Designing a minibinder against an actinomycete hemerythrin domain-containing protein

The chemical problem at this site was how to satisfy several kinds of surface with one small protein. The target, a hemerythrin domain-containing protein from Actinomycetes, offered a helix whose alanines and valines made a low, greasy patch edged with charges. Nearby were a second helix, mixing acidic and basic side chains, and an N-terminal loop. Everything said here about structure and binding came from computed predictions, and none of it was measured.

The target sequence: MTDTDSALVTDITDLILHEHEDFRRRFVELWDLRHSGEPAALAAAWQPLADLLEVHASAEEEIFYPVLLTKGSDAATEETDDAVGDHNEIRDAIRAASGLETGSDPWWQAVLECRKANDEHLAEEEREGIPDFREHSDDALRSSLGARWVAFHVEHRAARGISGQDIDPEEYVAENS

The starting binder, 63 residues long: MIIINFKIIEALLMFVRGIISLKEFYEKSKDNRDELKKFFDYISKHAGDHKTIKKFYDKYIKR

Co-folded model of the target and the binder:
Amino acid sequence: MTDTDSALVTDITDLILHEHEDFRRRFVELWDLRHSGEPAALAAAWQPLADLLEVHASAEEEIFYPVLLTKGSDAATEETDDAVGDHNEIRDAIRAASGLETGSDPWWQAVLECRKANDEHLAEEEREGIPDFREHSDDALRSSLGARWVAFHVEHRAARGISGQDIDPEEYVAENS
Amino acid sequence: MIIINFKIIEALLMFVRGIISLKEFYEKSKDNRDELKKFFDYISKHAGDHKTIKKFYDKYIKR
Repeated sequence: MTDTDSALVTDITDLILHEHEDFRRRFVELWDLRHSGEPAALAAAWQPLADLLEVHASAEEEIFYPVLLTKGSDAATEETDDAVGDHNEIRDAIRAASGLETGSDPWWQAVLECRKANDEHLAEEEREGIPDFREHSDDALRSSLGARWVAFHVEHRAARGISGQDIDPEEYVAENS
Repeated sequence: MIIINFKIIEALLMFVRGIISLKEFYEKSKDNRDELKKFFDYISKHAGDHKTIKKFYDKYIKR
């Protein structure tokens, strides 16, 4: 093991960005199945993606945003309120899809609404919350939060223990400020 | 003070998410099992569900 390998530290923001790219790829792959995909194939692609979206949103709410609210800029409150609202839109779309016949037109409408909400959320977070966080945190903090992030994904794999319930953004911000 | 190889973290997460098999995870991690064990020792102190982390460790990591 060399000093260069030791510099590859688990930064929570790098983990978040990596998951953002994974979401983008998975939605493209799911869409590619729209003509040839039987319901079982669609479900096999969709359910792990939906699970990961829910774990990712919950991990941000448990680990990332509480720290952004305490260390970030004056914009952190609005960034967080907007993010929790976006997470609710994503959770709502996942819940809507679960009540619908896989592969049906209404099911695809819910899935594509999830994609739209997620794409907008990722872009805003990458433009605002993540740079704000990076500017107001050091390497040691981001590494420790990265370890917590990994632990969270192990604990909640396949969304076990994740409620999927909406969270009031104003109450969330108040409770974590 | 924790030395963490990102390639090992990436492999772990791919396994947790069902992207790679257990066999493939062992192949990707075989040269860094000690690092992985130290990482799990570290996160077990910071996990909210110590039993779940320990069960995962005993089943997939310890060996």

At the outset, the binder's first, third and fourth helices lay against the target stretch from Ala147 to Arg157, while binder Arg17 formed a salt bridge with target Glu19. Every edit was made in the binder.

1. The first mutant combined p.Ile2Val, p.Ile19Asp and p.Phe39Leu. In the binder's loops, Ile2 had no steady partner and Ile19 leaned on target Arg26, while Phe39 in helix 3 touched target Val150. In the model, these edits rendered the binder stickier toward the target. Asp19 formed a salt bridge with Arg26, which plausibly outweighed its closeness to target Asp22. Val2 and Leu39 made no steady contact, but binder Ile4, Phe6 and Ile9 gathered on target Val9. All three edits were carried forward.

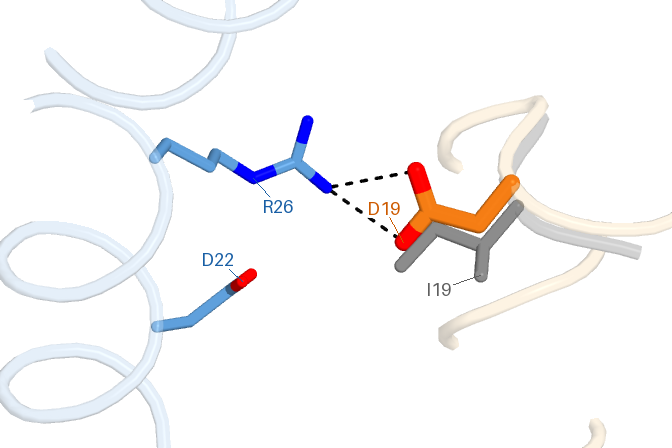
The edit p.Ile19Asp is shown near target Asp22 and Arg26, with the old side chain gray, the new one orange and target residues blue. These views use one predicted model apiece and draw its polar contacts as dashes; some don't hold up in repeat predictions, and the text doesn't count them.

2. Next came p.Phe6Tyr, p.Ser29Thr, p.Tyr42Glu and p.Ala47Ile. Phe6 in helix 1 touched target Val9 and His18, and Ser29 in helix 2 had no partner. In helix 3, Tyr42 met target Ser143, Ser144 and Ala147, and Ala47 met target Arg148. Predicted binding after these edits was stronger. The binder shifted, bringing Tyr6 against target Thr10, Leu15 and His18, Glu42 against target Ala7, and Ile47 against target Ala151, Val154 and Glu155. Binder Val2 gained backbone hydrogen bonds with target Ser6 and Leu8. This strand-like pairing may have secured the target's loop, though no single edit could be credited. All four were kept.

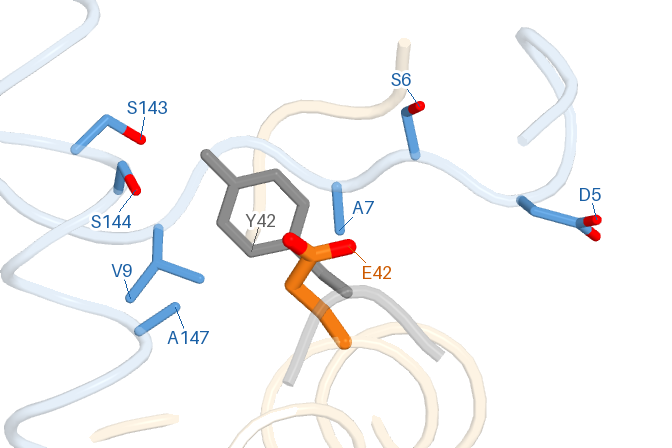
The edit p.Tyr42Glu is shown with target Ala7, Ser143, Ser144 and Ala147.

3. This mutant carried p.Ile4Tyr, p.Leu13Pro, p.Asp19Glu and p.Phe40Ile. Ile4 touched target Ala7 and paired with the backbone of target Leu8. Leu13, Asp19 and Phe40 met target His153, Arg26 and Val154, respectively. In summary, the prediction was a large setback. No reliable bound arrangement emerged, so there were no contacts to interpret. Proline, which cannot donate a backbone hydrogen bond, may have disrupted helix 1.

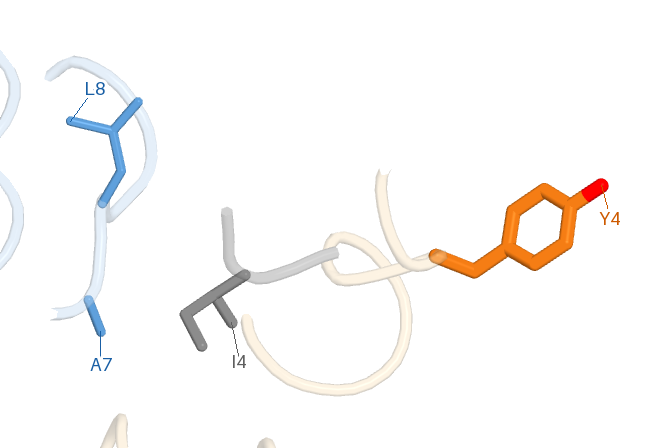
The edit p.Ile4Tyr is laid onto the earlier pose beside target Ala7 and Leu8.

4. Here the edits were p.Met1Pro, p.Val16Tyr and p.Glu42Leu. Met1 bonded to the backbone of target Asp3 and lay along target Ser6 to Leu8. Val16 touched target Val154 and Arg157, and Glu42 touched target Ala7. In this mutant, modelled target binding was greatly diminished. Tyr16 kept the valine's partners, but Pro1 had none and Leu42 only grazed target Ala147. A looser hold on the target's loop was a likely cause.

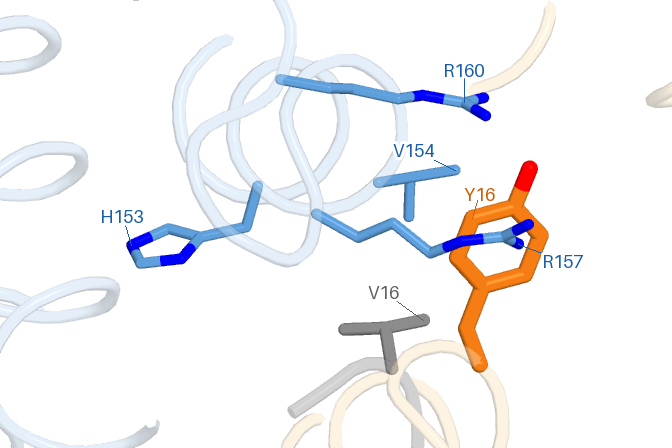
The edit p.Val16Tyr is shown with target His153, Val154, Arg157 and Arg160.

5. The next set was p.Tyr6Glu, p.Arg17Lys and p.Phe56Met. Tyr6 rested on target Thr10, Leu15 and His18, Arg17 on target Glu19 and Leu52, and Phe56 of helix 4 on target Arg157. The computed verdict was strongly destabilizing for binding. The binder could not be placed with confidence, leaving the cause open. Trading an aromatic ring for a carboxylate beside target Leu15 was one plausible cost.

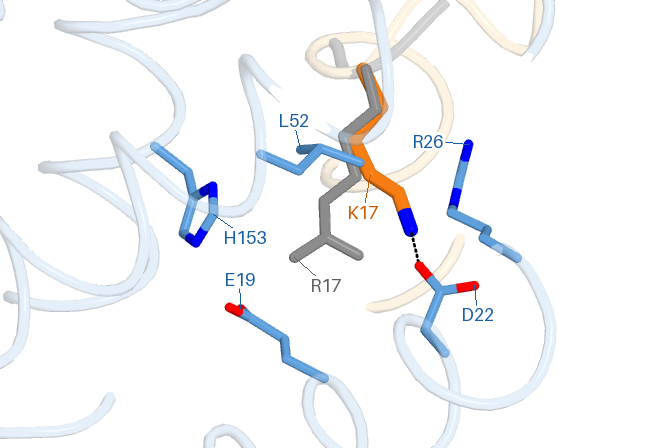
The edit p.Arg17Lys is shown with target Glu19, Asp22 and Leu52.

6. This mutant joined p.Leu13Ile, p.Val16Ala and p.Glu42Arg. In helix 1, Leu13 touched target His153 and Val16 touched target Val154 and Arg157, while Glu42 in helix 3 sat against target Ala7. The edits left the binder far less sticky in the prediction. Ile13 added target Val150, but the smaller Ala16 lost Arg157, and Arg42 lay on target Ala147. Binder Val2 also lost its backbone pairing, so the damage probably involved both the target's helix and its loop.

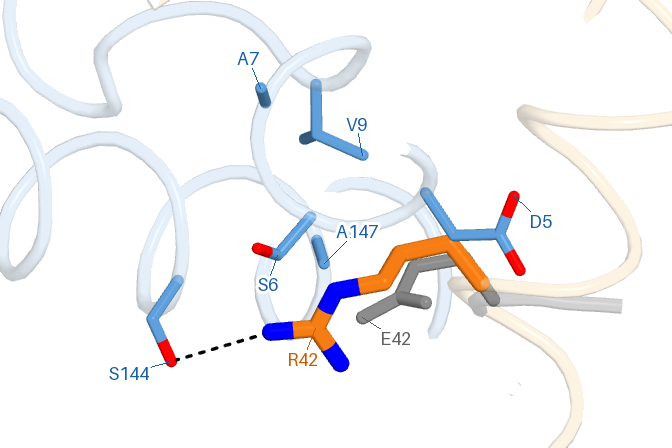
The edit p.Glu42Arg is shown with target Ala7, Val9, Ser144 and Ala147.

7. Then came p.Ile4Thr, p.Leu13Phe and p.His46Phe. Ile4 lay along target Ala7 and Leu8, Leu13 met target His153, and His46 in helix 3 covered target Ala147 and Arg148. Binding after these edits was expected to be much weaker. Thr4 moved to target Thr10, Phe13 added target Val150, and Phe46 kept only Ala147. The extra aromatic bulk apparently could not make up for the backbone bonds lost at binder Val2.

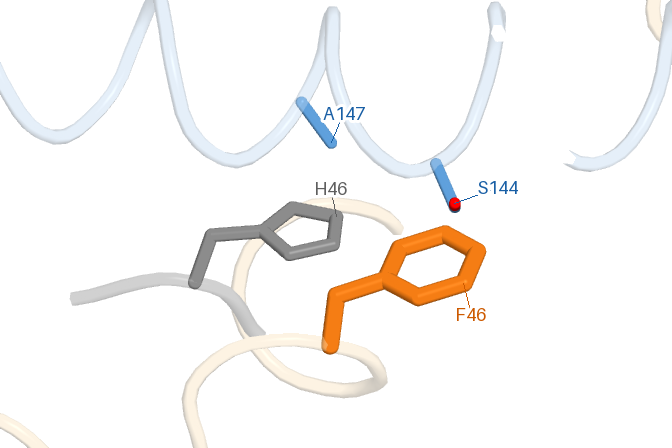
The edit p.His46Phe is shown near target Ser144 and Ala147, with the old binder laid onto the new pose.

8. This mutant contained p.Ile9Ala, p.Arg17Leu and p.Ile47Trp. Ile9 touched target Val9, Arg17 paired with target Glu19, and Ile47 lay on target Ala151, Val154 and Glu155. The computed result amounted to a major setback. In a shifted pose, Ala9 met target Thr10 and Trp47 met target Ala151 and Phe152. Leu17 still touched Glu19 but had no charge to offer it. Losing that salt bridge, along with the backbone pairing of binder Val2, probably contributed.

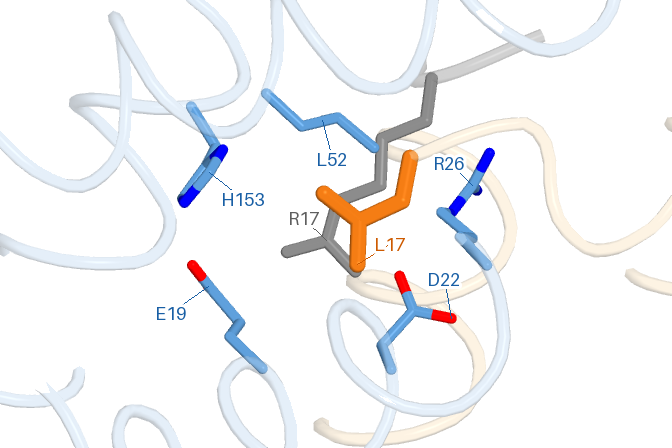
The edit p.Arg17Leu is shown with target Glu19, Arg26, Leu52 and His153.

9. The next edits were p.Ile3Lys, p.Ile9Val and p.His46Gln. Ile3 touched target Leu8, Ile9 touched target Val9, and His46 touched target Ala147 and Arg148. In this mutant, predicted target binding was enhanced. Lys3 still lay on Leu8, presumably through its hydrocarbon stem, and Gln46 met target Ser144 and Arg148. Val9 of the binder made only glancing contacts, while binder Leu39 and Glu42 now reached target Val9, perhaps using the space it had freed. These three edits joined the best design so far.

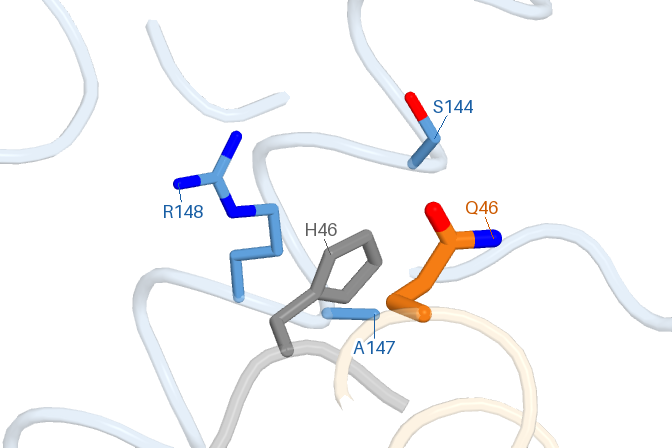
The edit p.His46Gln is shown near target Ser144, Ala147 and Arg148, with the old binder laid onto the new pose.

10. This mutant introduced p.Asp19Glu, p.Lys45Gln and p.Tyr60Ser. Asp19 paired with target Arg26, Lys45 in helix 3 hydrogen-bonded to the backbone of target Asp5, and Tyr60 in helix 4 brushed target Arg157. As modelled, the edits made the binder much less sticky. Glu19 kept the salt bridge, but Gln45 and Ser60 had no steady partners. The pose shifted, and binder Met1 and Val2 lost their hold on target Leu8. Either the longer acid or the missing lysine bond could have unsettled the fit.

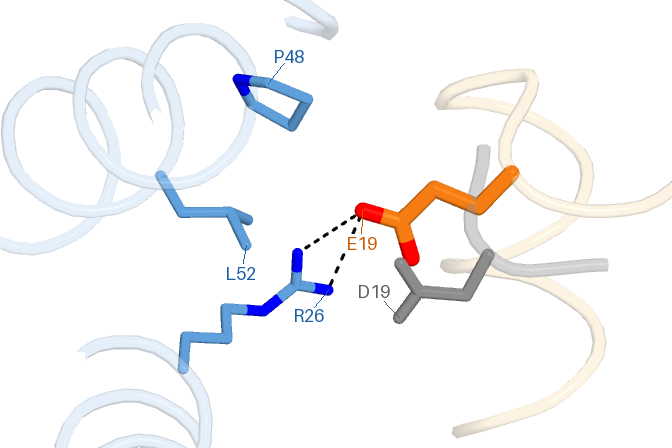
The edit p.Asp19Glu is shown with target Arg26, Pro48 and Leu52.

11. Four edits came together: p.Tyr6His, p.Glu42Thr, p.Thr52Asn and p.Phe56Tyr. Tyr6 touched target Thr10 and His18, and Glu42 hydrogen-bonded to the backbone of target Ala7. Thr52 grazed target Glu155, and Phe56 covered target Val154 and Arg157. Computed binding after these edits was weaker. Asn52 gained a hydrogen bond to Glu155 and Tyr56 kept both partners, but His6 and Thr42 scarcely reached the target's loop, probably because they were shorter. Binder Arg17 also lost its salt bridge to target Glu19.

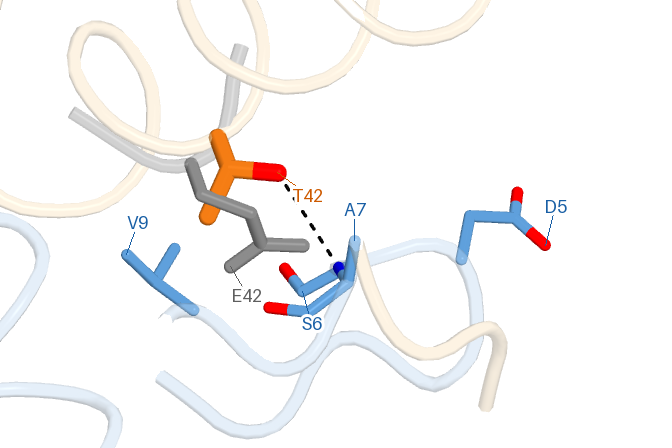
The edit p.Glu42Thr is shown with target Asp5, Ser6, Ala7 and Val9.

12. Next were p.Ile4Glu, p.Gln46Arg and p.Phe56Leu. Ile4 held target Ala7 and Leu8, Gln46 met target Ser144 and Arg148, and Phe56 met target Val154 and Arg157. Taken together, they were a large predicted setback. The binder moved, with Arg46 against target Ala147, Arg148 and Ala151, while Glu4 and Leu56 made no lasting contact. Giving up nonpolar packing in two separate regions was the likely reason.

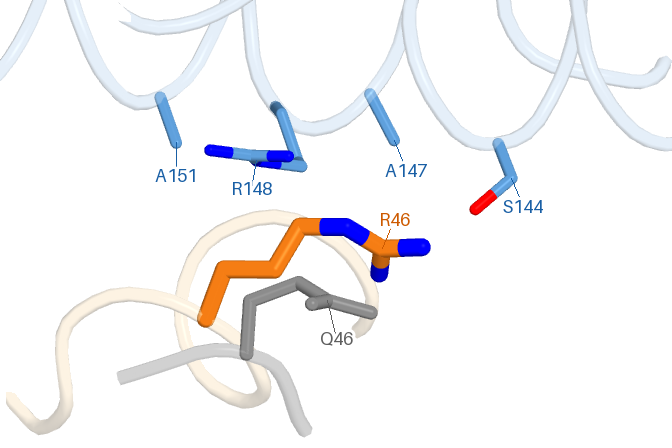
The edit p.Gln46Arg is shown near target Ser144, Ala147, Arg148 and Ala151, with the old binder laid onto the new pose.

13. This mutant combined p.Lys3Phe, p.Arg17Lys and p.Lys45Arg. Lys3 lay on target Leu8, Arg17 bridged target Glu19 and Asp22, and Lys45 bonded to target Asp5. Modelled target binding was roughly preserved. Phe3 kept Leu8, Lys17 kept both salt bridges, and Arg45 rested on target Ser6. Either positive side chain seemed to serve at position 17, suggesting that the fifth mutant had suffered mainly from its other edits. The best design so far stayed unchanged.

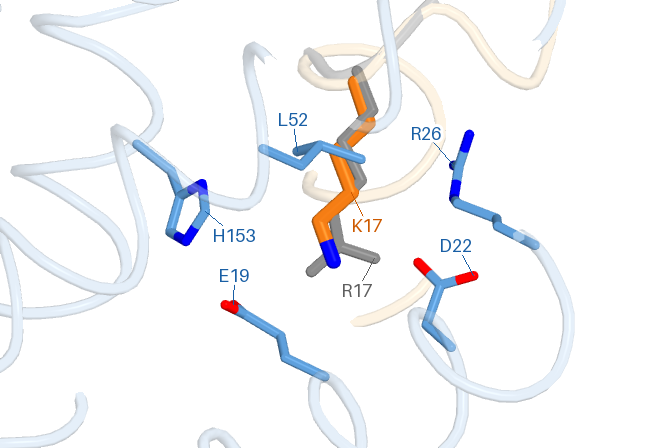
The edit p.Arg17Lys is shown among target Glu19, Asp22, Arg26, Leu52 and His153.

14. Then came p.Lys3Asp, p.Lys45Glu, p.Ile47Tyr and p.Tyr60Ile. The two lysines met target Leu8 and Asp5, respectively. Ile47 lightly touched target Arg148 and Ala151, and Tyr60 skimmed target Arg157. The prediction judged these edits severely destabilizing for binding. Tyr47 settled on Ala151, but Asp3, Glu45 and Ile60 had no steady partners, and binder Val2 lost its backbone pairing. The target's loop, already acidic at Asp3 and Asp5, may have repelled the new carboxylates.

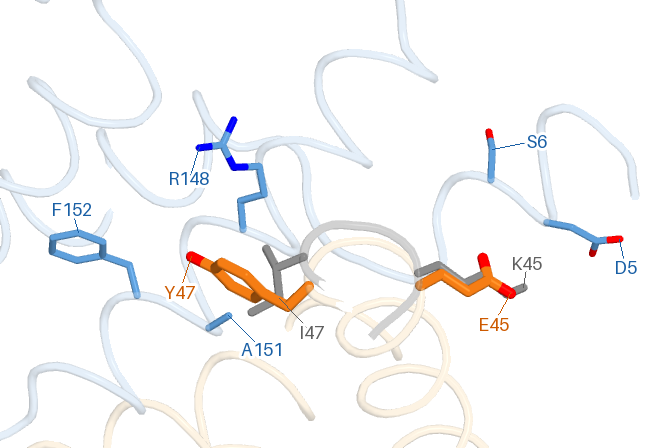
The edits p.Ile47Tyr and p.Lys45Glu are shown with target Asp5, Ser6, Arg148, Ala151 and Phe152.

15. This mutant carried p.Lys45Leu, p.Gln46Arg and p.Phe56Trp. Lys45 bonded to target Asp5, Gln46 touched target Ser144 and Arg148, and Phe56 touched target Val154 and Arg157. The edits rendered the binder less sticky in the model. Leu45 could not donate the lysine's hydrogen bond, Arg46 lay on target Ala147 and Arg148, and Trp56 only brushed Arg157. Binder His50 also lost its hydrogen bond to target Glu155. These losses apparently outweighed new packing by binder Ile47.

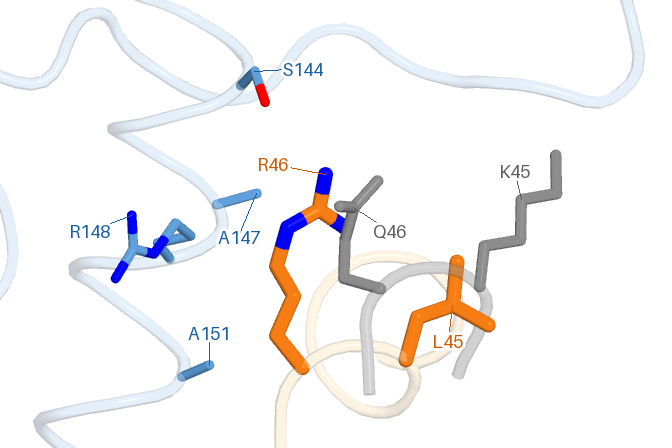
The edits p.Gln46Arg and p.Lys45Leu are shown with target Ser144, Ala147, Arg148 and Ala151, with the old binder laid onto the new pose.

16. Another mutant joined p.Leu13Lys, p.Asp19Pro, p.Ile43Thr and p.Phe56Val. Leu13 met target His153, and Asp19 paired with target Arg26. Ile43 in helix 3 covered target Ala147, Val150 and Ala151, and Phe56 covered target Val154 and Arg157. Predicted binding after these edits was far weaker. No trustworthy pose was found, so contacts could not explain it. The edits had removed a salt-bridging acid and made three hydrophobic residues charged, polar or smaller, any of which might have hurt.

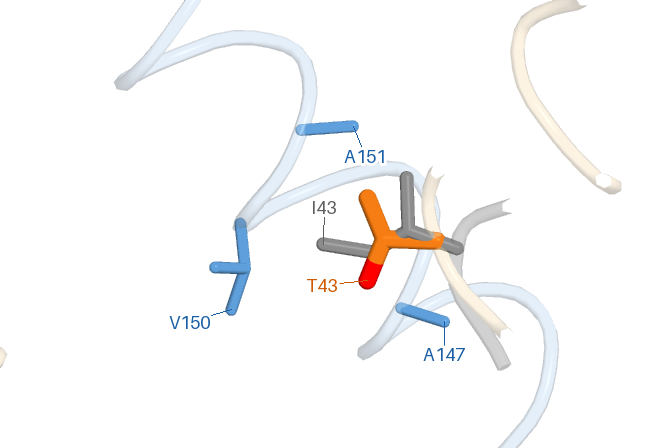
The edit p.Ile43Thr is laid onto the earlier pose beside target Ala147, Val150 and Ala151.

The best design overall was the ninth mutant, which had a confidently modelled interface and was predicted to bind far better than the starting binder. It carried p.Ile2Val, p.Ile3Lys, p.Phe6Tyr, p.Ile9Val, p.Ile19Asp, p.Ser29Thr, p.Phe39Leu, p.Tyr42Glu, p.His46Gln and p.Ala47Ile.

Its sequence: MVKINYKIVEALLMFVRGDISLKEFYEKTKDNRDELKKLFDEISKQIGDHKTIKKFYDKYIKR

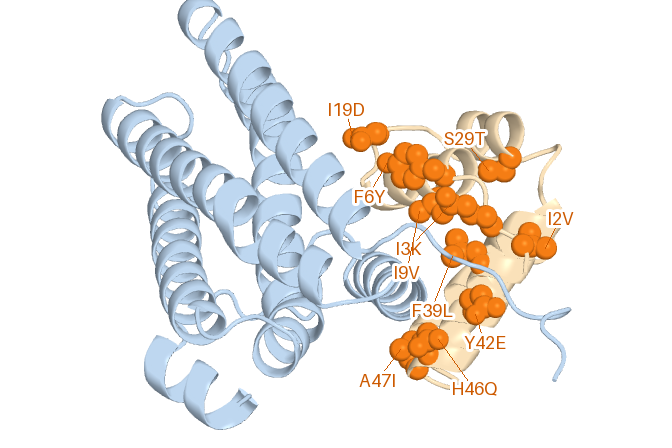
The final complex is shown with the target pale blue, the binder pale orange and the side chains that differ from the start as orange spheres.

So what did this target want? Since edits always came in groups, the preferences at single positions remained inferences. Along the target's N-terminal loop, the predictions favored an extended binder terminus, with Met1 and Ile4 supplying nonpolar packing and the backbones of Val2 and Ile4 pairing with target Leu8. Binder position 3 accepted isoleucine, lysine or phenylalanine. From helix 3, the long polar side chains of Lys38, Glu42 and Lys45 hydrogen-bonded to the same loop's backbone.

Over the target stretch from Ala147 to Arg157, the predictions favored hydrophobic cover from binder Leu13, Val16, Ile43, Ile53 and Phe56, flanked by polar Gln46 and His50. At the target's charged helix, they favored binder Tyr6 against target His18, arginine or lysine at binder position 17 facing target Glu19 and Asp22, and aspartate at binder position 19 facing target Arg26.

They disfavored mutants that put acids at binder positions 3, 4, 6 or 45, introduced prolines at the interface, or replaced binder Leu13, Glu42 or Phe56. The most recurrent warning was loss of the backbone pairing between binder Val2 and target Leu8, which repeatedly accompanied a large fall in predicted binding.